Scientist: The target is the small subunit of molybdopterin converting factor from Actinomycetes: MQFHFSGLLLRFTGYERSVTVEADSLAEAMRSVRVRFPQLGPVLWDDEGRLRQVHRLIVNGEVVAADTDRPLRDGDEVEFLTAVAGG

The starting minibinder has 70 residues: MSEAKRILRIAYERARRRLERKKEENPGEAEEIDDFVQVMDEIFNDLENSPDVSEEDVEKFLRMIEQFLQ

Computed backbone of the complex, before any changes:
Amino acid sequence: MQFHFSGLLLRFTGYERSVTVEADSLAEAMRSVRVRFPQLGPVLWDDEGRLRQVHRLIVNGEVVAADTDRPLRDGDEVEFLTAVAGG
Amino acid sequence: MSEAKRILRIAYERARRRLERKKEENPGEAEEIDDFVQVMDEIFNDLENSPDVSEEDVEKFLRMIEQFLQ
């Protein structure tokens, strides 16, 4: 599966717009991103490990609940969006 | 200090004051506002410490703030 980053989040991924993650679930994939980009952690998650309320988690074009785990398949795409809509 | 960083700092300080006022006027939103302030602070700190901040980066930062305050 792939994570996509845009906007100001790119400053915290070293300007990698997409990363491929091998994960069978959304929770596993999120942990992998957190490990790969430690500086992104405080931007996306609070001290309790919850996705900060100003972000939206998008799976295959649909907003999903940040605390809901789900299976992932090859070809699934996940994106974090901050409260700034694209231009 | 570059022009972009000067604008960035002015915008950040203004946003901080607006967010504090919003929290005082809307106590029920305090957690959400504090959460946004933490994100804003992290991004500001990165931009301020970066040697290559552009006007586009500053515009994205301002747009993020305006989206939240609407």
């Amino acid at each position: 599966m792939q994570f996509h980053f845009s906007g100001l989040l790119l400053r915290f991924t070293g300007y990698e717009r997409s990363v491929t993650v091998e994960a069978d679930s959304l929770a596993e994939a999120m942990r992998s991103v957190r490990v790969r980009f430690p500086q992104l952690g405080p931007v996306l998650w609070d001290d309790e490990g919850r996705l900060r309320q100003v972000h939206r988690l998008i799976v295959n074009g649909e907003v999903v609940a940040a605390d809901t785990d789900r299976p992932l398949r090859d070809g699934d795409e996940v994106e974090f969006l901050t409260a700034v809509a694209g231009g | 200090m570059s022009e972009a960083k000067r604008i960035l700092r002015i915008a950040y300080e203004r946003a901080r004051r607006r967010l504090e006022r919003k929290k005082e006027e809307n106590p029920g939103e305090a957690e959400e506002i504090d959460d946004f302030v933490q994100v804003m602070d992290e991004i500001f700190n990165d931009l301020e410490n970066s040697p290559d901040v552009s006007e586009e980066d500053v515009e994205k930062f301002l747009r993020m703030i305006e989206q939240f305050l609407q």

Where does it sit?

Colleague: Its second and third helices face a site with nonpolar residues, including Leu8, Phe12, Pro42, Val43 and Val54, and polar ones, including Arg11, Arg52 and Gln53. All structures and binding effects here are computed predictions, not measurements. Replacements are always in the binder, and the contact partners belong to the target.

Scientist: The first round is E32L/D35S/E42L, in helix 2. Glu32 grazes target Gln53, Asp35 forms a salt bridge with Arg52 and a hydrogen bond to Gln53's backbone, and Glu42 lies against Pro42 and Val43. Does this variant hold on more tightly?

Colleague: The prediction is yes, making it the running best. Leu32 rests on Gln53, Ser35 keeps the backbone bond without the salt bridge, and Leu42 covers Pro42 and Val43. Leucine plausibly suits that nonpolar patch better than glutamate, though no replacement can be credited alone.

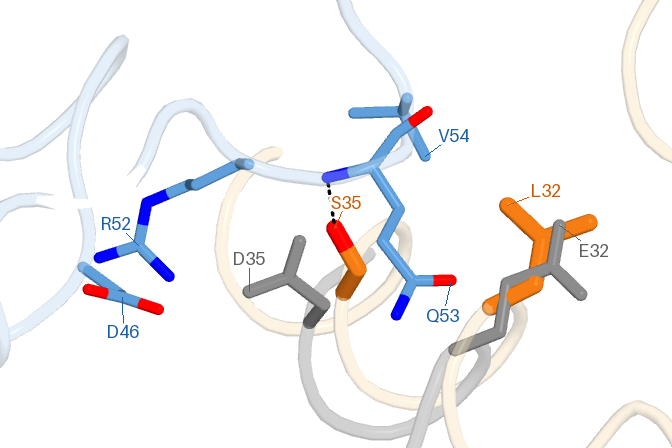
D35S and E32L near target Arg52, Gln53 and Val54, with old side chains gray, new ones orange and target residues blue. Dashes in these pictures mark polar contacts in a single prediction; the text counts only contacts that most of the models share.

Scientist: Binder Leu47 touches Arg11, loop residue Ser50 hydrogen-bonds to it, and Gln67 in helix 3 skims Ala83 through Gly86. Is L47Y/S50N/Q67G favourable or unfavourable?

Colleague: Unfavourable, as modelled. Tyr47 still meets Arg11 and Gly67 bonds backbone to backbone with Gly86, but Asn50 loses the hydrogen bond and binder Asp57 its salt bridge to Arg11. Leaving that arginine with fewer polar partners may be the cost.

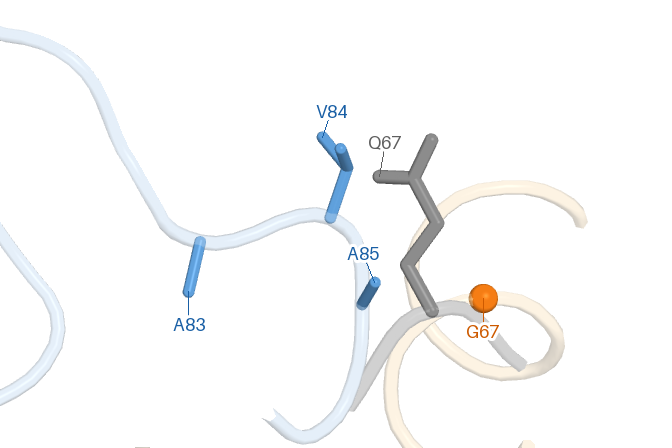
Q67G beside target Ala83, Val84 and Ala85.

Scientist: Leu42 covers target Pro42 and Val43, and Phe61 in helix 3 touches Leu8. Is L42Y/F61Y likely to make the binder stickier?

Colleague: No, it is predicted to be less sticky. Tyr42 adds Phe12 and a hydrogen bond to Gln39's backbone, while Tyr61 stays on Leu8. Binder Val39 loses Val54 and His55, but the contacts don't identify which replacement hurts.

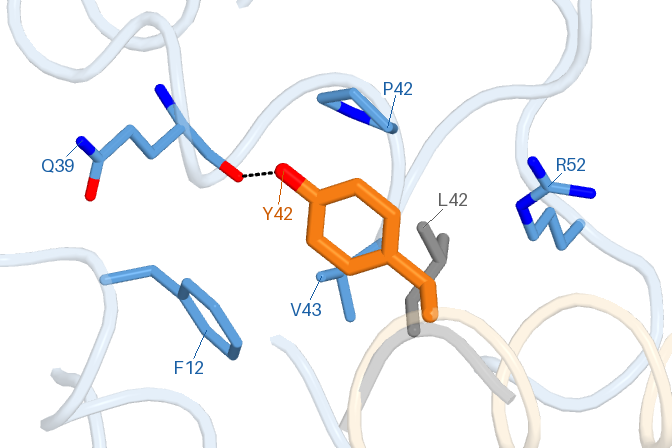
L42Y among target Phe12, Gln39, Pro42 and Val43.

Scientist: In helix 2, Leu32 rests on Gln53, Phe36 meets Val54, and Gln38 hydrogen-bonds to Arg52. Is L32V/F36L/Q38V beneficial, detrimental or neutral?

Colleague: Neutral in the prediction, so the running best stands. Val32 only brushes Gln53, Leu36 retains Val54, and Val38 leans against Arg52. These positions seem to tolerate smaller side chains.

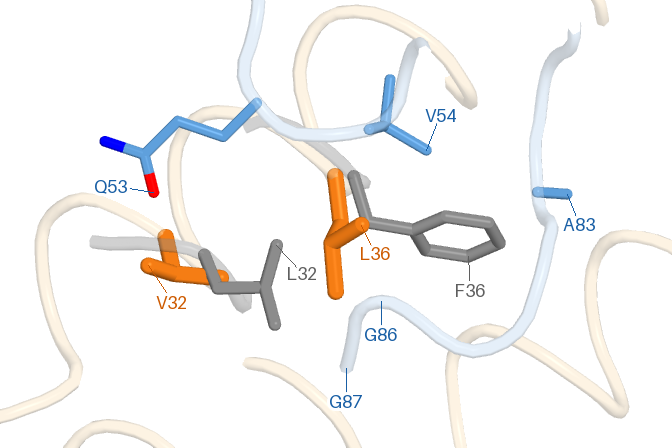
F36L and L32V near target Gln53, Val54 and Ala83.

Scientist: Ser35 bonds to target Gln53's backbone, Ile43 sits against Leu8 and Phe12, and Asp46 pairs with Arg11 and touches Phe12. Does S35L/I43Y/D46Y favour binding or disfavour it?

Colleague: It strongly disfavours predicted binding. The binder cannot be placed reliably, so there are no new contacts to read. Three bulkier side chains may overcrowd this face of helix 2.

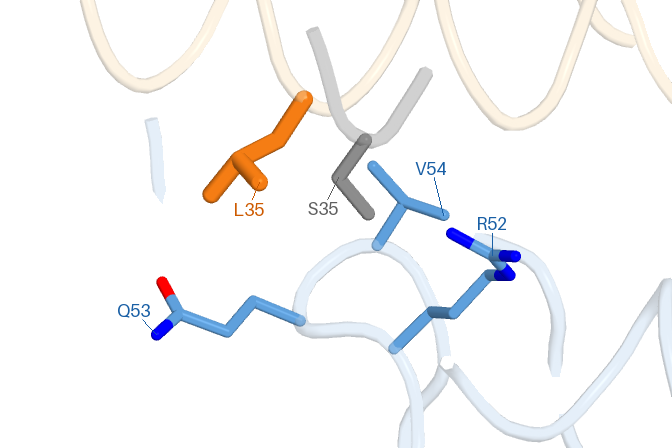
S35L with target Arg52, Gln53 and Val54.

Scientist: Ser35 still bonds to target Gln53, and Leu42 covers Pro42 and Val43. Does the S35D/L42Y variant grip more tightly?

Colleague: Seemingly yes; its modelled grip improves, and it becomes the running best. Asp35 regains the Arg52 salt bridge and bonds to the backbones of Gln53 and Val54. Tyr42 again adds Phe12 and Gln39's backbone. The carboxylate appears well matched to this target loop, while tyrosine's value may depend on its company, given L42Y/F61Y.

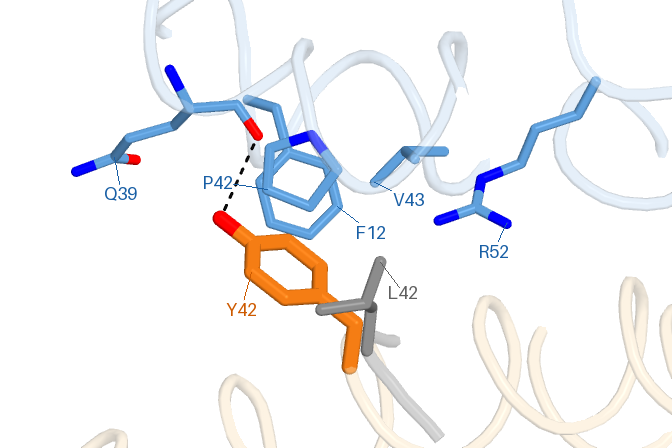
L42Y facing target Phe12, Gln39, Pro42 and Val43.

Scientist: Binder Glu31 lies against Gln53, while Asp46 and Asp57 both form salt bridges with Arg11. Is E31S/D46A/D57E favourable or unfavourable?

Colleague: Predicted unfavourable. Ser31 hydrogen-bonds to Gln53 and Glu57 keeps its bridge, but Ala46 retains only the contact with Phe12. Although binder Asp52 picks up Arg11, alanine may offer too little in exchange for aspartate.

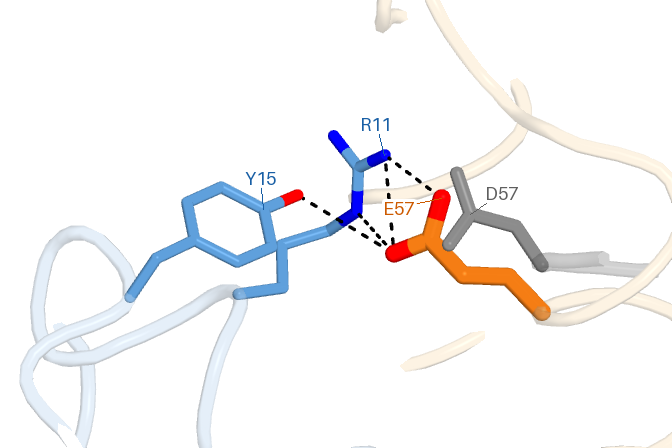
D57E beside target Arg11 and Tyr15.

Scientist: Asp35 engages the target loop from Arg52 to Val54, and Arg63 in helix 3 touches Gly87. Is D35S/R63Q likely to make the binder stickier?

Colleague: No, it is expected to be far less sticky. Ser35 keeps both backbone bonds but loses the salt bridge, and Gln63 finds no lasting partner. Either loss could matter; serine's presence in the first round's improvement suggests that context counts.

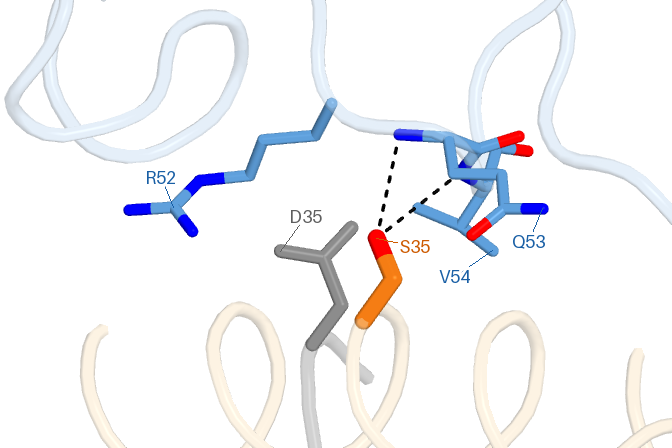
D35S beside target Arg52, Gln53 and Val54.

Scientist: Tyr42 spans target Phe12, Gln39, Pro42 and Val43, Asp46 pairs with Arg11, and Leu47 touches that arginine. Which label fits Y42H/D46S/L47I: beneficial, detrimental or neutral?

Colleague: Neutral, as computed, and it isn't carried forward. His42 keeps only Pro42 and Val43, Ser46 hydrogen-bonds to Arg11, and Ile47 stays against it. New contacts from binder Phe36 to Val54 and Val84 may offset the losses, and a charge at binder position 46 looks dispensable.

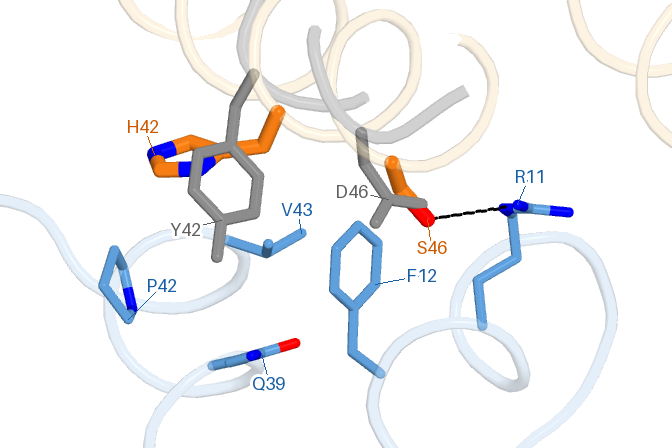
Y42H and D46S near target Arg11, Phe12, Pro42 and Val43.

Scientist: Asp46 meets target Arg11 and Phe12, Leu62 has no stable contact, and Gln67 grazes Ala83 and Gly86. Does D46F/L62M/Q67N favour binding or disfavour it?

Colleague: It favours predicted binding and becomes the running best. Phe46 lies against Phe12 and Gln39, Asn67 settles on Ala83, and Met62 remains without a steady partner. Binder Asp52 takes over a salt bridge to Arg11. Gaining aromatic packing while keeping that arginine paired could explain it, though the replacements aren't separated.

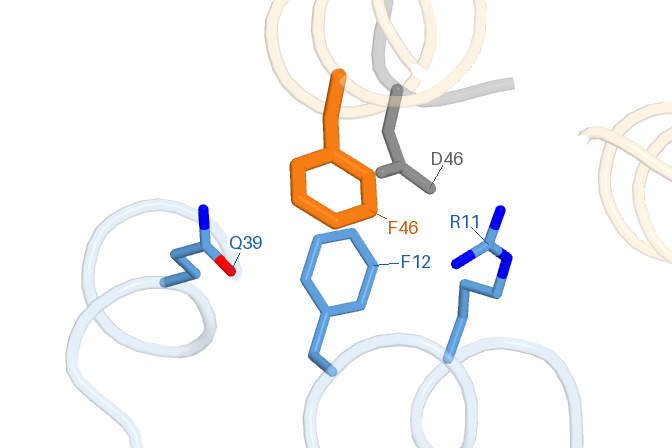
D46F among target Arg11, Phe12 and Gln39.

Scientist: In helix 3, Met64 covers Ala83 and Val84, Asn67 touches Ala83, and Phe68 brushes Val54 and Ala83. Does the M64G/N67S/F68M variant hold on more tightly?

Colleague: Seemingly not; its predicted grip loosens greatly. Gly64 and Ser67 hardly reach the target around Ala83, and Met68 has no stable contact. Glycine removes a nonpolar side chain and may also destabilise the helix.

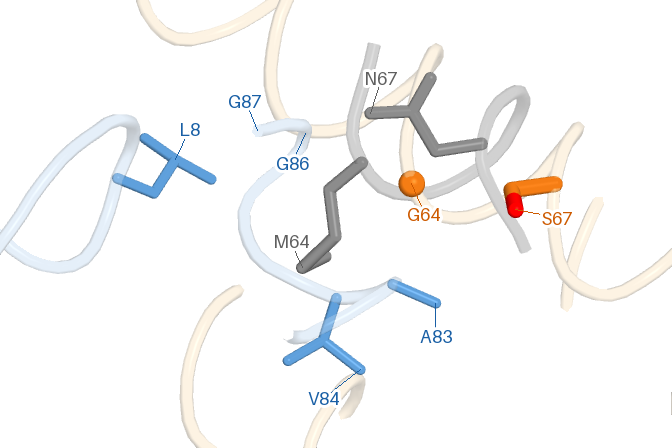
M64G and N67S near target Ala83, Val84 and Gly86.

Scientist: Asp35 holds target Arg52 through Val54, Lys60 lies along Gly7 and Leu8, and Arg63 touches Gly87. Is D35S/K60E/R63Q favourable or unfavourable?

Colleague: Strongly unfavourable, by prediction. Ser35 keeps only its bond to Gln53's backbone, Glu60 retains Gly7 and Leu8, and Gln63 disengages. This echoes D35S/R63Q, so the charge reversal need not be responsible.

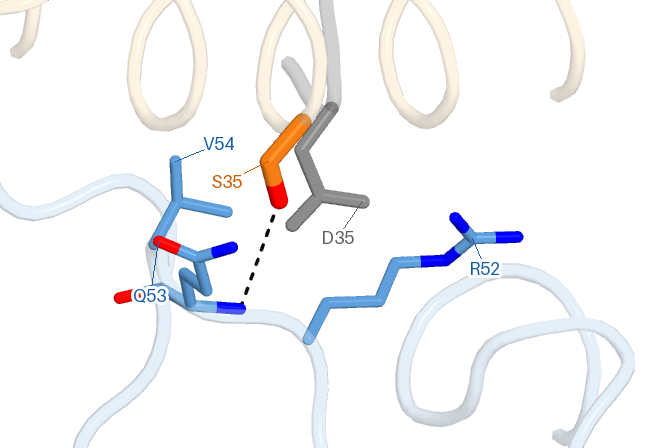
D35S facing target Arg52, Gln53 and Val54.

Scientist: Glu31 rests on target Gln53, Phe36 skims Val54 and Ala83, and binder Asp52, in a loop, pairs with Arg11. Is E31T/F36Q/D52E likely to make the binder stickier?

Colleague: No, less sticky as modelled. Thr31 scarcely reaches Gln53, Gln36 meets Val54, and Glu52 has a backbone hydrogen bond with Arg11 instead of the salt bridge. Losing that pairing, or putting a polar amide against valine, may explain it.

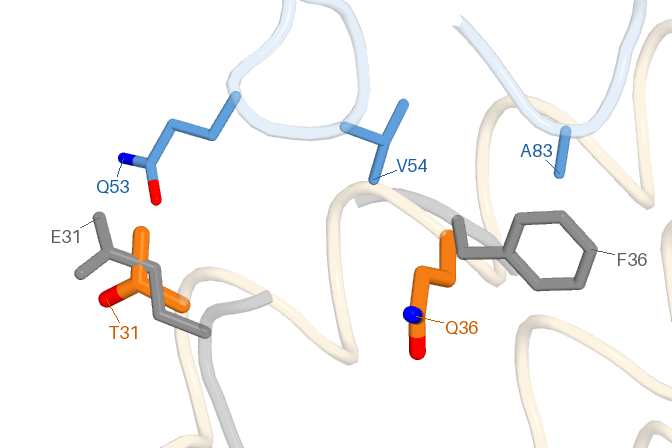
F36Q and E31T near target Gln53, Val54 and Ala83.

Scientist: Phe46 contacts target Phe12 and Gln39, and Phe61 touches Leu8. Would you label F46V/F61W beneficial, detrimental or neutral?

Colleague: Highly detrimental in the prediction. Val46 keeps only Phe12, Trp61 stays on Leu8, and binder Tyr42 loses Phe12. Valine may be too small to sustain the aromatic cluster, or tryptophan's bulk may shift the fit.

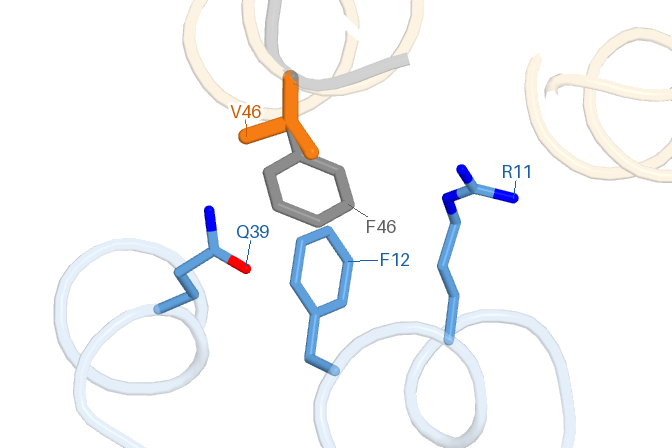
F46V among target Arg11, Phe12 and Gln39.

Scientist: Binder Val39 leans on Arg52, and Lys60 on Gly7 and Leu8. Does V39T/K60L favour binding or disfavour it?

Colleague: It is computed to disfavour it sharply. Thr39 adds a hydrogen bond to Arg52 and Leu60 keeps both partners, yet binder Asp35 loses packing against Gln53 and Val54, and Phe61 leaves Leu8. Disturbed neighbours may contribute, but the contacts don't fully explain so large a drop.

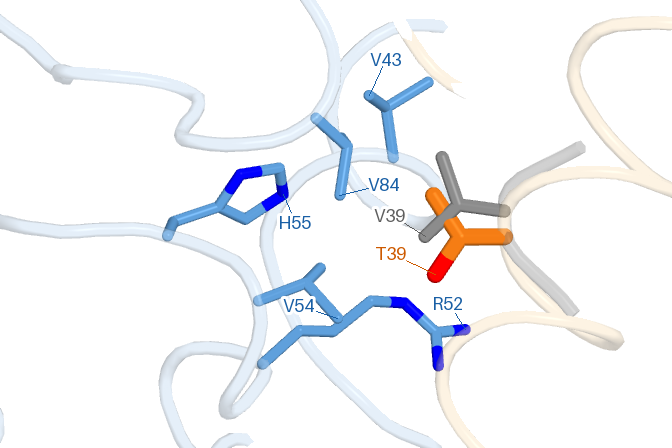
V39T near target Val43, Arg52, Val54 and His55.

Scientist: Asp35 pairs with target Arg52, Tyr42 spans Phe12, Gln39, Pro42 and Val43, and Ser50 now just grazes Arg11. Does the D35S/Y42I/S50A variant hold on more tightly?

Colleague: Seemingly not; its modelled grip is far looser. Ser35 keeps only backbone bonds to Gln53 and Val54, Ile42 reaches only Pro42, and Ala50 still grazes Arg11. Losing the salt bridge and tyrosine's broad coverage together is the likely cause.

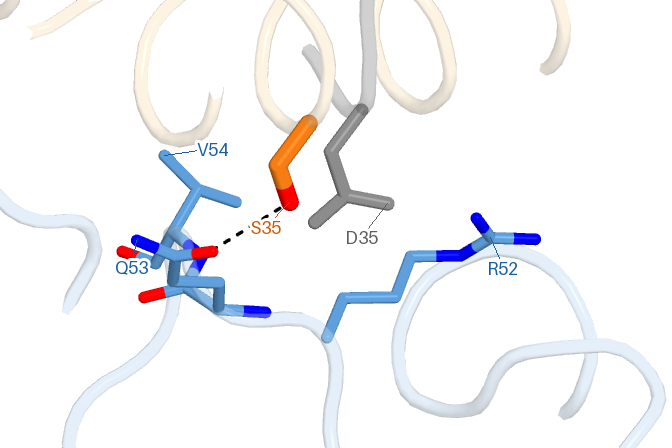
D35S alongside target Arg52, Gln53 and Val54.

Scientist: Which design comes out best overall?

Colleague: The one from the tenth round, predicted to bind far better than the start. It carries E32L/E42Y/D46F/L62M/Q67N, with Asp35 restored: MSEAKRILRIAYERARRRLERKKEENPGEAELIDDFVQVMDYIFNFLENSPDVSEEDVEKFMRMIENFLQ

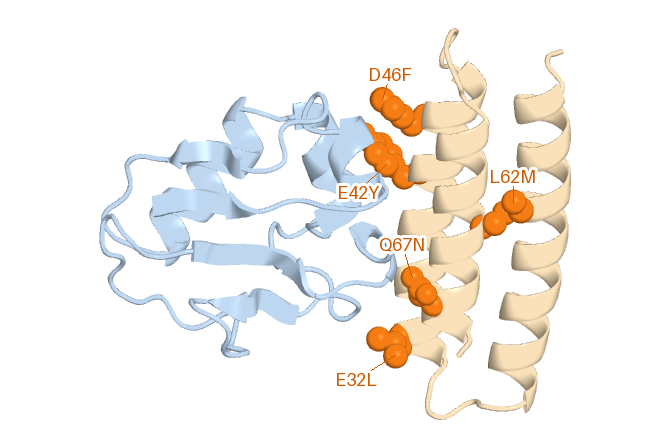
The whole final complex, with the target pale blue, the binder pale orange and side chains that differ from the start as orange spheres.

Scientist: What does this target want from a binder?

Colleague: Replacements come in groups, so individual roles are inferred. In helix 2, the predictions favour aspartate at 35 for target Arg52 and the adjoining backbone, and aromatic Tyr42 and Phe46 around target Phe12, supported by the binder's nonpolar Leu32, Val39 and Ile43. They also favour acidic partners for target Arg11, here binder Asp52 and Asp57. In helix 3, they favour keeping Lys60 and Phe61 against Leu8, Arg63 against Gly87, and Met64 over Ala83 and Val84.

They argue against shrinking the binder's aromatics at 42 and 46, giving up Asp35 and Arg63 together, stripping target Arg11 of acidic partners, putting glycine at binder position 64, or enlarging binder positions 35, 43 and 46 all at once.